Mutating a minibinder against a probable chorismate pyruvate-lyase

The target was a probable chorismate pyruvate-lyase from Aeromonadales, possibly one domain of the full protein. Its site centered on a short helix and the loops beside it.

Target sequence: MSLLLHDTAMTPSSDSHWHWGQEPPASPALQSWLHEPGSLTRLLRRHCRQFRVQVLADKVLRPLTPEQAVLLEARQGYCREVLLRCDDTPWVYATSLYSPATQQALPALTGLGARALGELMFESPDLVRTPFELAQLAPEEYQRLTNHAGLAAEMPAAMPWARRSALSTGCARVLVTELFLPDSAPYQDTV

Starting binder sequence: NDDDNLSEAKLAQLEDIAEYAVEEFESVERFERFLKRNAARYPRTWLRFFRRALRKKKREERQQ

The two are predicted to dock like this:
Amino acid sequence: MSLLLHDTAMTPSSDSHWHWGQEPPASPALQSWLHEPGSLTRLLRRHCRQFRVQVLADKVLRPLTPEQAVLLEARQGYCREVLLRCDDTPWVYATSLYSPATQQALPALTGLGARALGELMFESPDLVRTPFELAQLAPEEYQRLTNHAGLAAEMPAAMPWARRSALSTGCARVLVTELFLPDSAPYQDTV
Amino acid sequence: NDDDNLSEAKLAQLEDIAEYAVEEFESVERFERFLKRNAARYPRTWLRFFRRALRKKKREERQQ
């Protein structure tokens, strides 16, 4: 219940300053998850007896970093933050950023409620995705995220990995960031 | 919805974004690396704006 969502559109999203552009990890299992080309939601539904989306924030206008601004062609973007839960265990922290122009072109983005954004975007026959950029979180970045998202503060033995890509269809473009949390399947059998 | 046929308003917006991005990136090198990772997704018009903004930034850095 420690969501920090009441404050302003003056701060960038939590993932804004993660160290994007890193080389992939050696683990084949983790690489497979980080480069999953399809709907992550569909993949999680296959792995989970009970899949649930917990909305942490929706339609919060935030300033964009230079990288985000180039990717989204805007200085500000609406941010949606969710936890994807597998049998009540948080497996993915995800953000979705999109410009006001994209919101106007695809209004369903603001009406998702507890549904996964991937279900909407992957319905489009002309969907295109940028190559994934990867980031392993630094310990201080992970600690800040767990505090922000109301997750357990225990530090894992190895810091988790995130991926980022832009999904485009027509005039709509959404920057999706997904952090695979330590208790999720990508880190099982990593040896 | 065409290749490079953008309205004048959209072109002005893209130029503003390019100038914003070049000014706010940590370094010219990081900006160029970011562009290389993502360039295939942008129209040639975007690359022209980025190159112009980049040249301006390089000039400013020499005069510090």
């Amino acid at each position: 219940m420690s969501l920090l969502l009441h404050d302003t559109a003056m701060t960038p999203s939590s993932d804004s300053h993660w160290h994007w552009g890193q080389e992939p990890p050696a683990s084949p299992a983790l690489q497979s998850w980080l480069h999953e080309p399809g709907s992550l939601t569909r993949l999680l539904r296959r792995h989970c007896r009970q899949f649930r989306v917990q909305v942490l924030a929706d339609k919060v206008l935030r300033p964009l970093t230079p990288e985000q601004a180039v990717l989204l062609e805007a200085r500000q973007g609406y941010c949606r933050e969710v936890l994807l839960r597998c049998d009540d265990t948080p497996w993915v922290y995800a953000t979705s950023l999109y410009s006001p122009a994209t919101q106007q072109a695809l209004p369903a983005l603001t009406g998702l409620g507890a549904r996964a954004l991937g279900e909407l975007m992957f319905e489009s026959p002309d969907l295109v995705r940028t190559p994934f950029e990867l980031a392993q979180l630094a310990p201080e970045e992970y600690q800040r995220l767990t505090n922000h998202a109301g997750l357990a503060a225990e530090m894992p033995a190895a810091m988790p990995w995130a991926r980022r890509s832009a999904l485009s269809t027509g005039c709509a473009r959404v920057l999706v960031t997904e952090l695979f949390l330590p208790d999720s399947a990508p880190y099982q059998d990593t040896v | 919805n065409d290749d490079d046929n953008l309205s004048e308003a959209k072109l002005a917006q893209l130029e503003d974004i390019a100038e914003y991005a070049v000014e706010e990136f940590e370094s010219v090198e990081r900006f160029e690396r970011f562009l290389k990772r993502n360039a295939a997704r942008y129209p040639r018009t975007w690359l022209r704006f980025f190159r112009r903004a980049l040249r301006k930034k390089k000039r400013e850095e020499r005069q510090q």

On the target, that helix carried Pro66, Glu67 and Val70, the following loop held Glu73 and Arg75, and Glu133 and Arg164 lay on nearby strands. The binder had three helices. All structures and effects described here were computed, not measured. Each mutant was made from, and compared with, the best design so far, called the parent sequence.

L14Q+E24Q changed the binder's first helix, where Leu14 rested against target Glu73 and Glu24 against target Pro66. The mutant ranked about level and was set aside. Gln14 hydrogen-bonded to Glu73 and Gln24 stayed on Pro66, but some packing elsewhere disappeared, perhaps offsetting the new bond.

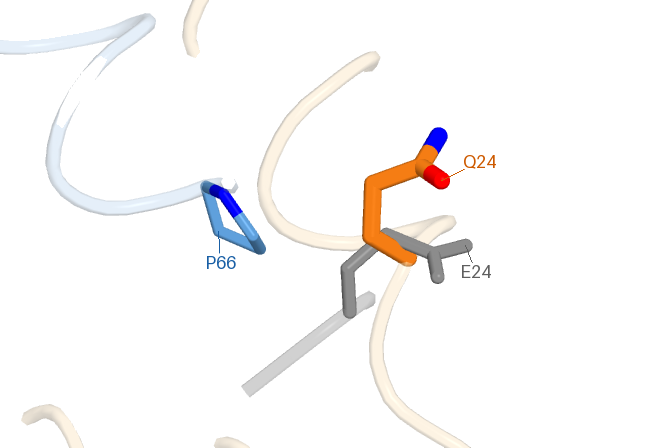
E24Q beside target Pro66, with the old side chain gray, the new one orange and target residues blue. Here and below, any dashes link polar atoms that lie close in one sampled model; a bond that most other predictions lack is treated as absent in the text.

Y20G removed a first-helix ring that lay against target Pro66, Ala69 and Arg75 and hydrogen-bonded to the Leu64 backbone. It was predicted to boost binding and became the parent sequence. Gly20 only grazed Arg75, but the binder shifted: its Asp16 and Glu23 made new bonds to Arg75, and its Phe31 reached Pro66. The tyrosine may have obstructed this arrangement.

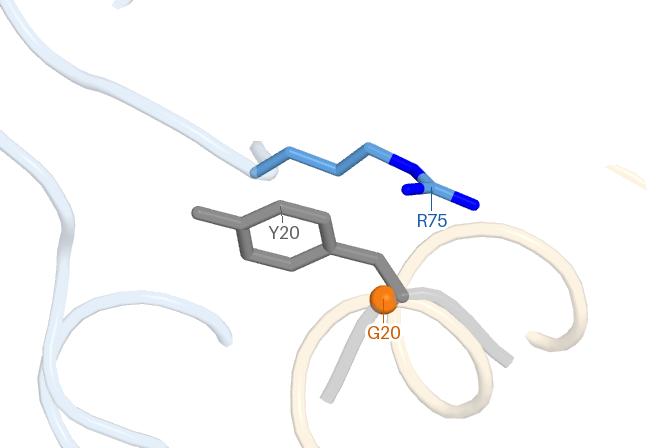
Y20G near target Arg75, with the old binder laid onto the new pose.

In L14K+Y42F, binder Leu14 had been skimming target Glu73, while Tyr42, in the loop after the second helix, touched Glu67 and Val70 and hydrogen-bonded to the Glu67 backbone. The pair ranked far higher and was carried forward. Lys14 remained marginal, whereas Phe42 gave up the hydrogen bond and covered Pro66 as well. A fully nonpolar ring plausibly suited this patch, though neither mutation was tested alone.

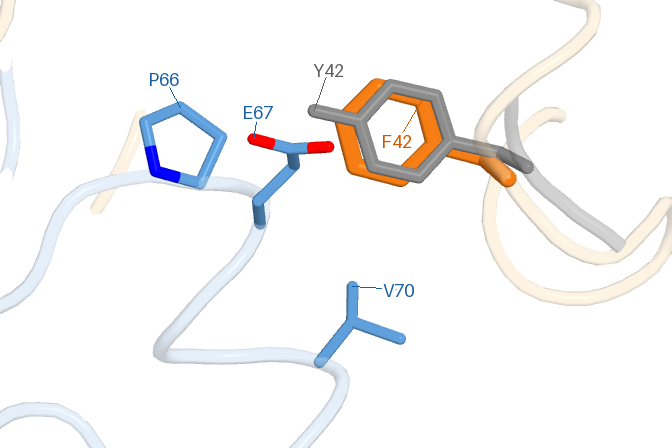
Y42F with target Pro66, Glu67 and Val70.

D16E+R41H altered two charged binder residues. Asp16, in the first helix, packed and formed a salt bridge with target Arg75; Arg41, in the second, bridged to Glu67 and Glu133, close to the like-charged Arg164. Predicted binding diminished sharply, and the pair was dropped. In a different pose, Glu16 still paired with Arg75, but His41 lay against Thr130. Shorter and mostly neutral, histidine probably could not hold the glutamates.

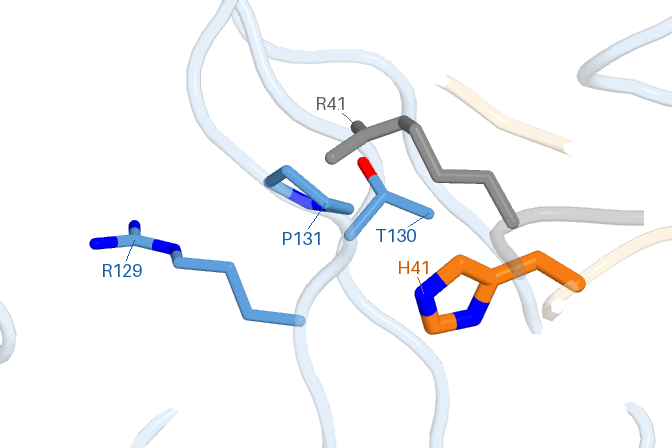
R41H near target Arg129, Thr130 and Pro131, with the old binder laid onto the new pose.

D16E alone lengthened the binder's partner for target Arg75 by one carbon. This mutant ranked lower and was not kept. Glu16 hardly reached Arg75, which paired with binder Glu24 instead. Side-chain length evidently mattered as well as charge, and the milder loss suggested that R41H had added to the previous one.

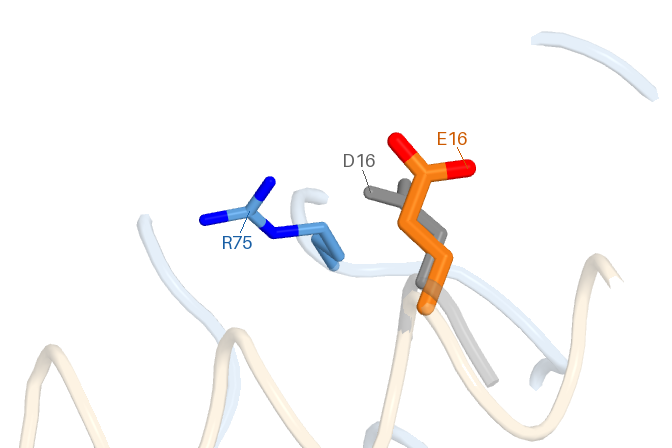
D16E beside target Arg75.

K14I+R41H replaced binder Lys14, at the fringe of target Glu73, and Arg41, the partner of Glu67 and Glu133. The mutant ranked far lower and was discarded. It had no reliable placement, so its contacts could not be read. Suspicion again fell on losing the arginine, although Ile14 could have contributed.

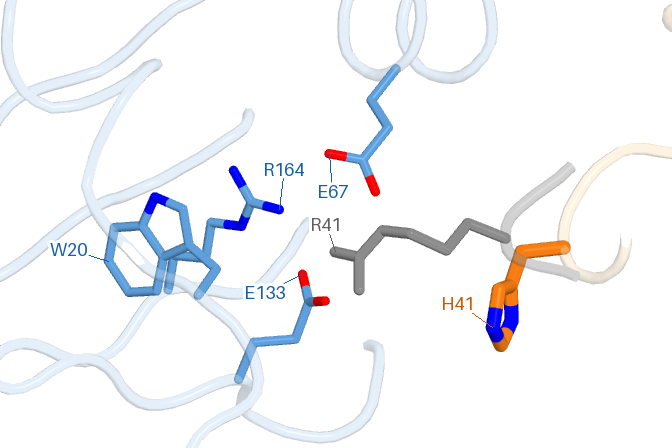
R41H near target Trp20, Glu67, Glu133 and Arg164, with the mutant laid onto the parent's pose.

E24Y put a ring at the end of the binder's first helix, where Glu24 just brushed target Pro63. A boost in binding was predicted, making this the parent sequence. Tyr24 settled against target Pro12, His17, Pro63, Leu64 and Thr65 and hydrogen-bonded to His17, while binder Ala21 met Pro66. Covering these loops apparently outweighed the loss of the bridge from binder Arg41 to Glu133.

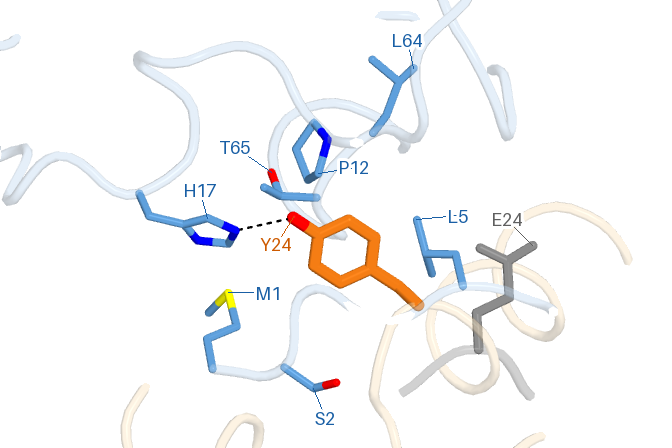
E24Y among target residues including Pro12, His17, Leu64 and Thr65.

N38M changed a second-helix binder residue with no consistent target contact. The ranking was essentially unchanged, so the parent sequence stayed. Met38 only grazed target Glu67, probably burying too little to matter. Binder Arg41 regained its bridge to Glu133 without evident benefit.

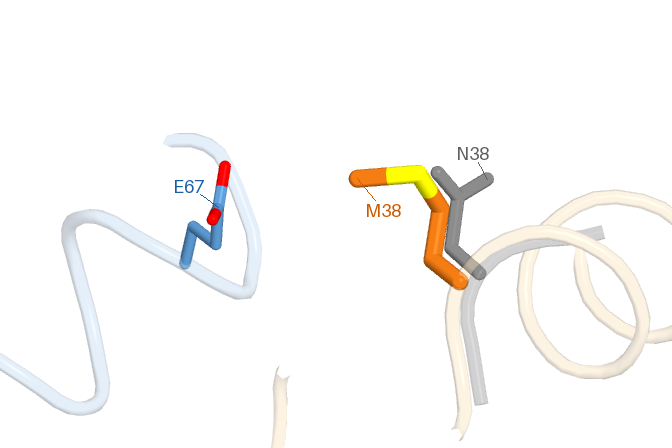
N38M beside target Glu67.

R30L removed a charge from the same helix, where Arg30 by now had no steady partner on the target. Predicted binding held level, and the mutation was left behind. Leu30 found no partner either, consistent with a position outside the interface.

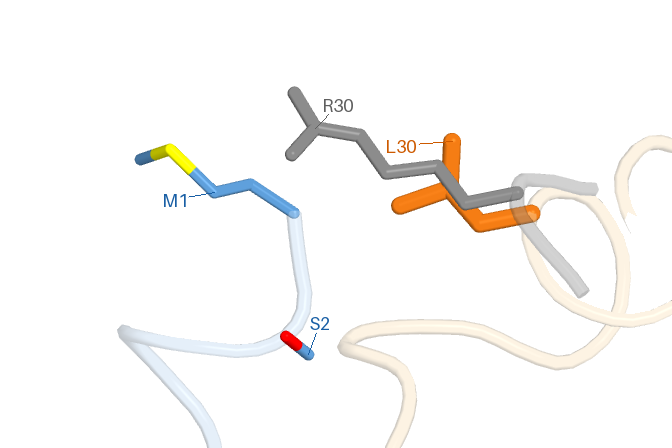
R30L with target Met1 and Ser2.

F42H put a smaller, polar ring in place of binder Phe42, which covered target Pro66, Glu67 and Val70. It was predicted to diminish binding greatly and was rejected. His42 touched only Glu67. This single mutation strongly suggested that nonpolar contact with Pro66 and Val70 was central to the interface.

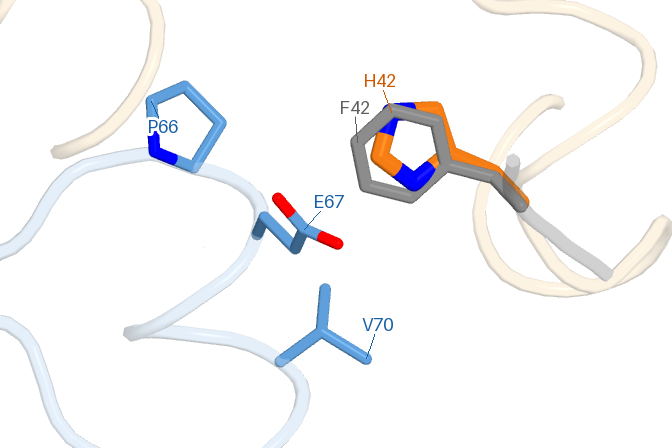
F42H with target Pro66, Glu67 and Val70.

A21P+Y24Q changed binder Ala21, which touched target Pro66, and Tyr24, which lay across the Pro12 and Pro63 loops and bonded to His17. The pair ranked much lower and was abandoned. No dependable complex emerged. Proline may have disrupted the first helix, and glutamine lacked the ring, but their effects could not be separated.

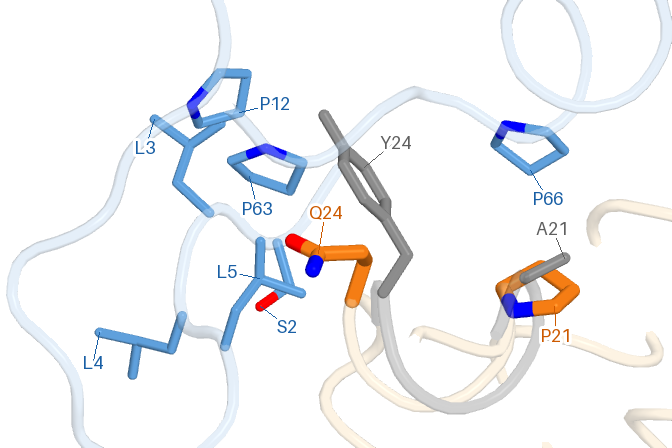
A21P+Y24Q near target residues including Pro12, Pro63 and Pro66, with the mutant laid onto the parent's pose.

E19L+Y24F replaced binder Glu19, at the edge of target Arg75, and removed the hydroxyl from Tyr24, the partner of target His17. Little changed in the ranking, and the parent sequence was retained. Leu19 stayed peripheral, while Phe24 lost His17 but kept Pro12, Pro63, Leu64 and Thr65. The ring therefore seemed more important than its hydrogen bond.

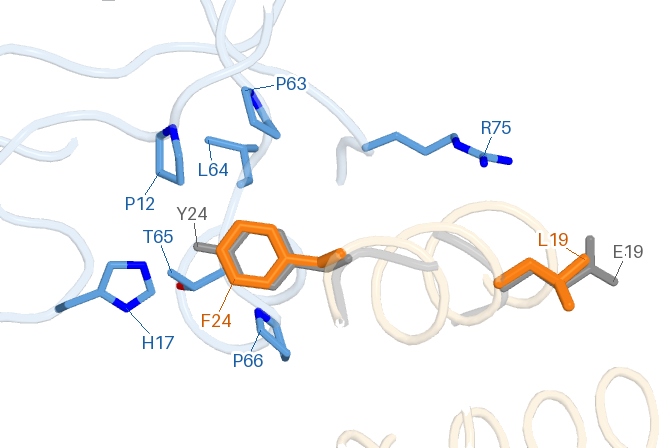
E19L+Y24F with target residues including Pro12, His17, Pro63 and Arg75.

I17R introduced a charge into the first helix, where binder Ile17 nestled against target Ala69, Glu73 and Ala74. Predicted binding fell steeply, and the mutant was dropped. It could not be placed with confidence. Despite the nearby glutamate, arginine was probably too long and polar for a snug spot between alanines.

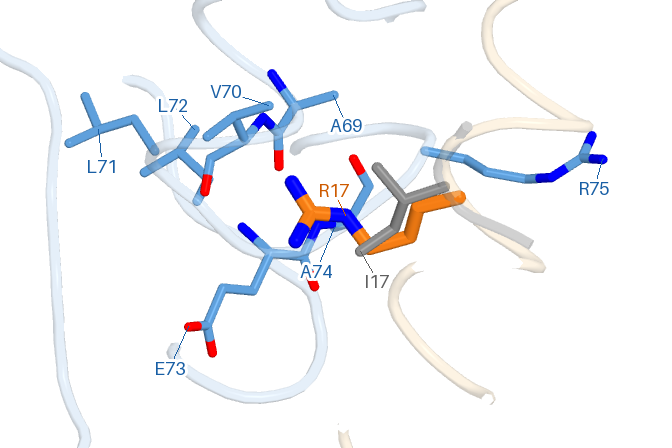
I17R near target Ala69, Glu73, Ala74 and Arg75, with the mutant laid onto the parent's pose.

Y24H+F34I exchanged binder Tyr24, on the target's Pro12 and Pro63 loops, and second-helix Phe34, on Pro66. This mutant ranked higher and became the parent sequence. The pose shifted: His24 packed and hydrogen-bonded with target Gln76, and Ile34 touched Thr65 and Pro66. Binder Phe25 moved from Pro66 onto Pro12, Pro63 and Leu64. The patch vacated by tyrosine thus kept an aromatic cover, which may explain the gain, though neither mutation was isolated.

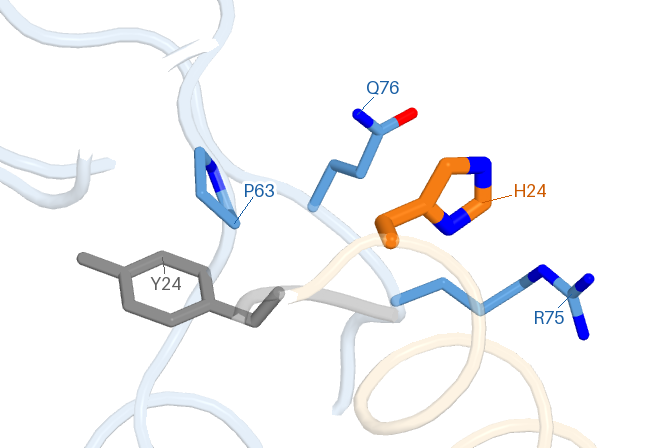
Y24H with target Pro63, Arg75 and Gln76, with the old binder laid onto the new pose.

D16V+G20H changed binder Asp16, held to target Arg75 by a salt bridge and a backbone hydrogen bond, and Gly20, which just brushed that arginine. The mutant ranked far lower and was not adopted. Its position on the target was uncertain. Valine could not form the bridge, and histidine restored bulk where removing it had helped, so either could have been responsible.

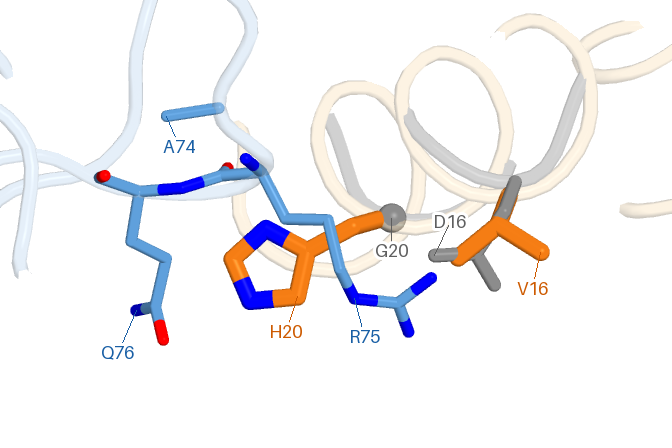
D16V+G20H near target Ala74, Arg75 and Gln76, with the mutant laid onto the parent's pose.

The best design differed from the start by L14K+Y20G+E24H+F34I+Y42F. It ranked far higher than the start, with a confidently predicted interface.

Final binder sequence: NDDDNLSEAKLAQKEDIAEGAVEHFESVERFERILKRNAARFPRTWLRFFRRALRKKKREERQQ

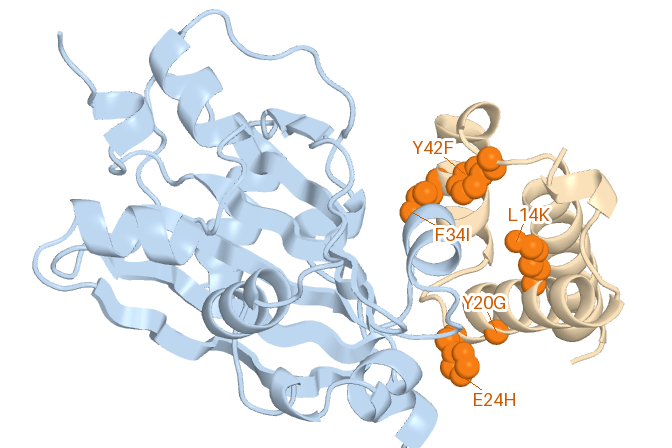
The final complex, with the target pale blue, the binder pale orange and side chains that differ from the start as orange spheres.

Overall, the predictions favored nonpolar cover for target Pro66 and Val70, supplied by binder Phe42 together with Phe31, Ile34, Leu35, Trp46 and Phe50. They favored a compact hydrophobic residue, Ile17, against target Ala69 and Ala74, and an aromatic ring on the Pro12 and Pro63 loops, from binder position 24 or 25. In the final pose, Phe25 provided that ring while His24 bonded to target Gln76.

Around this core, the preferred designs had the short, acidic Asp16 facing target Arg75, glycine at binder position 20, and Arg41 near target Glu67 and Glu133, although the evidence for Arg41 came only from paired mutations. The substitutions tried at binder positions 19, 30 and 38 made little difference. The predictions argued against histidine at 42, arginine at 17, glutamate at 16 and tyrosine at 20, and less directly against histidine at 41 or proline at 21.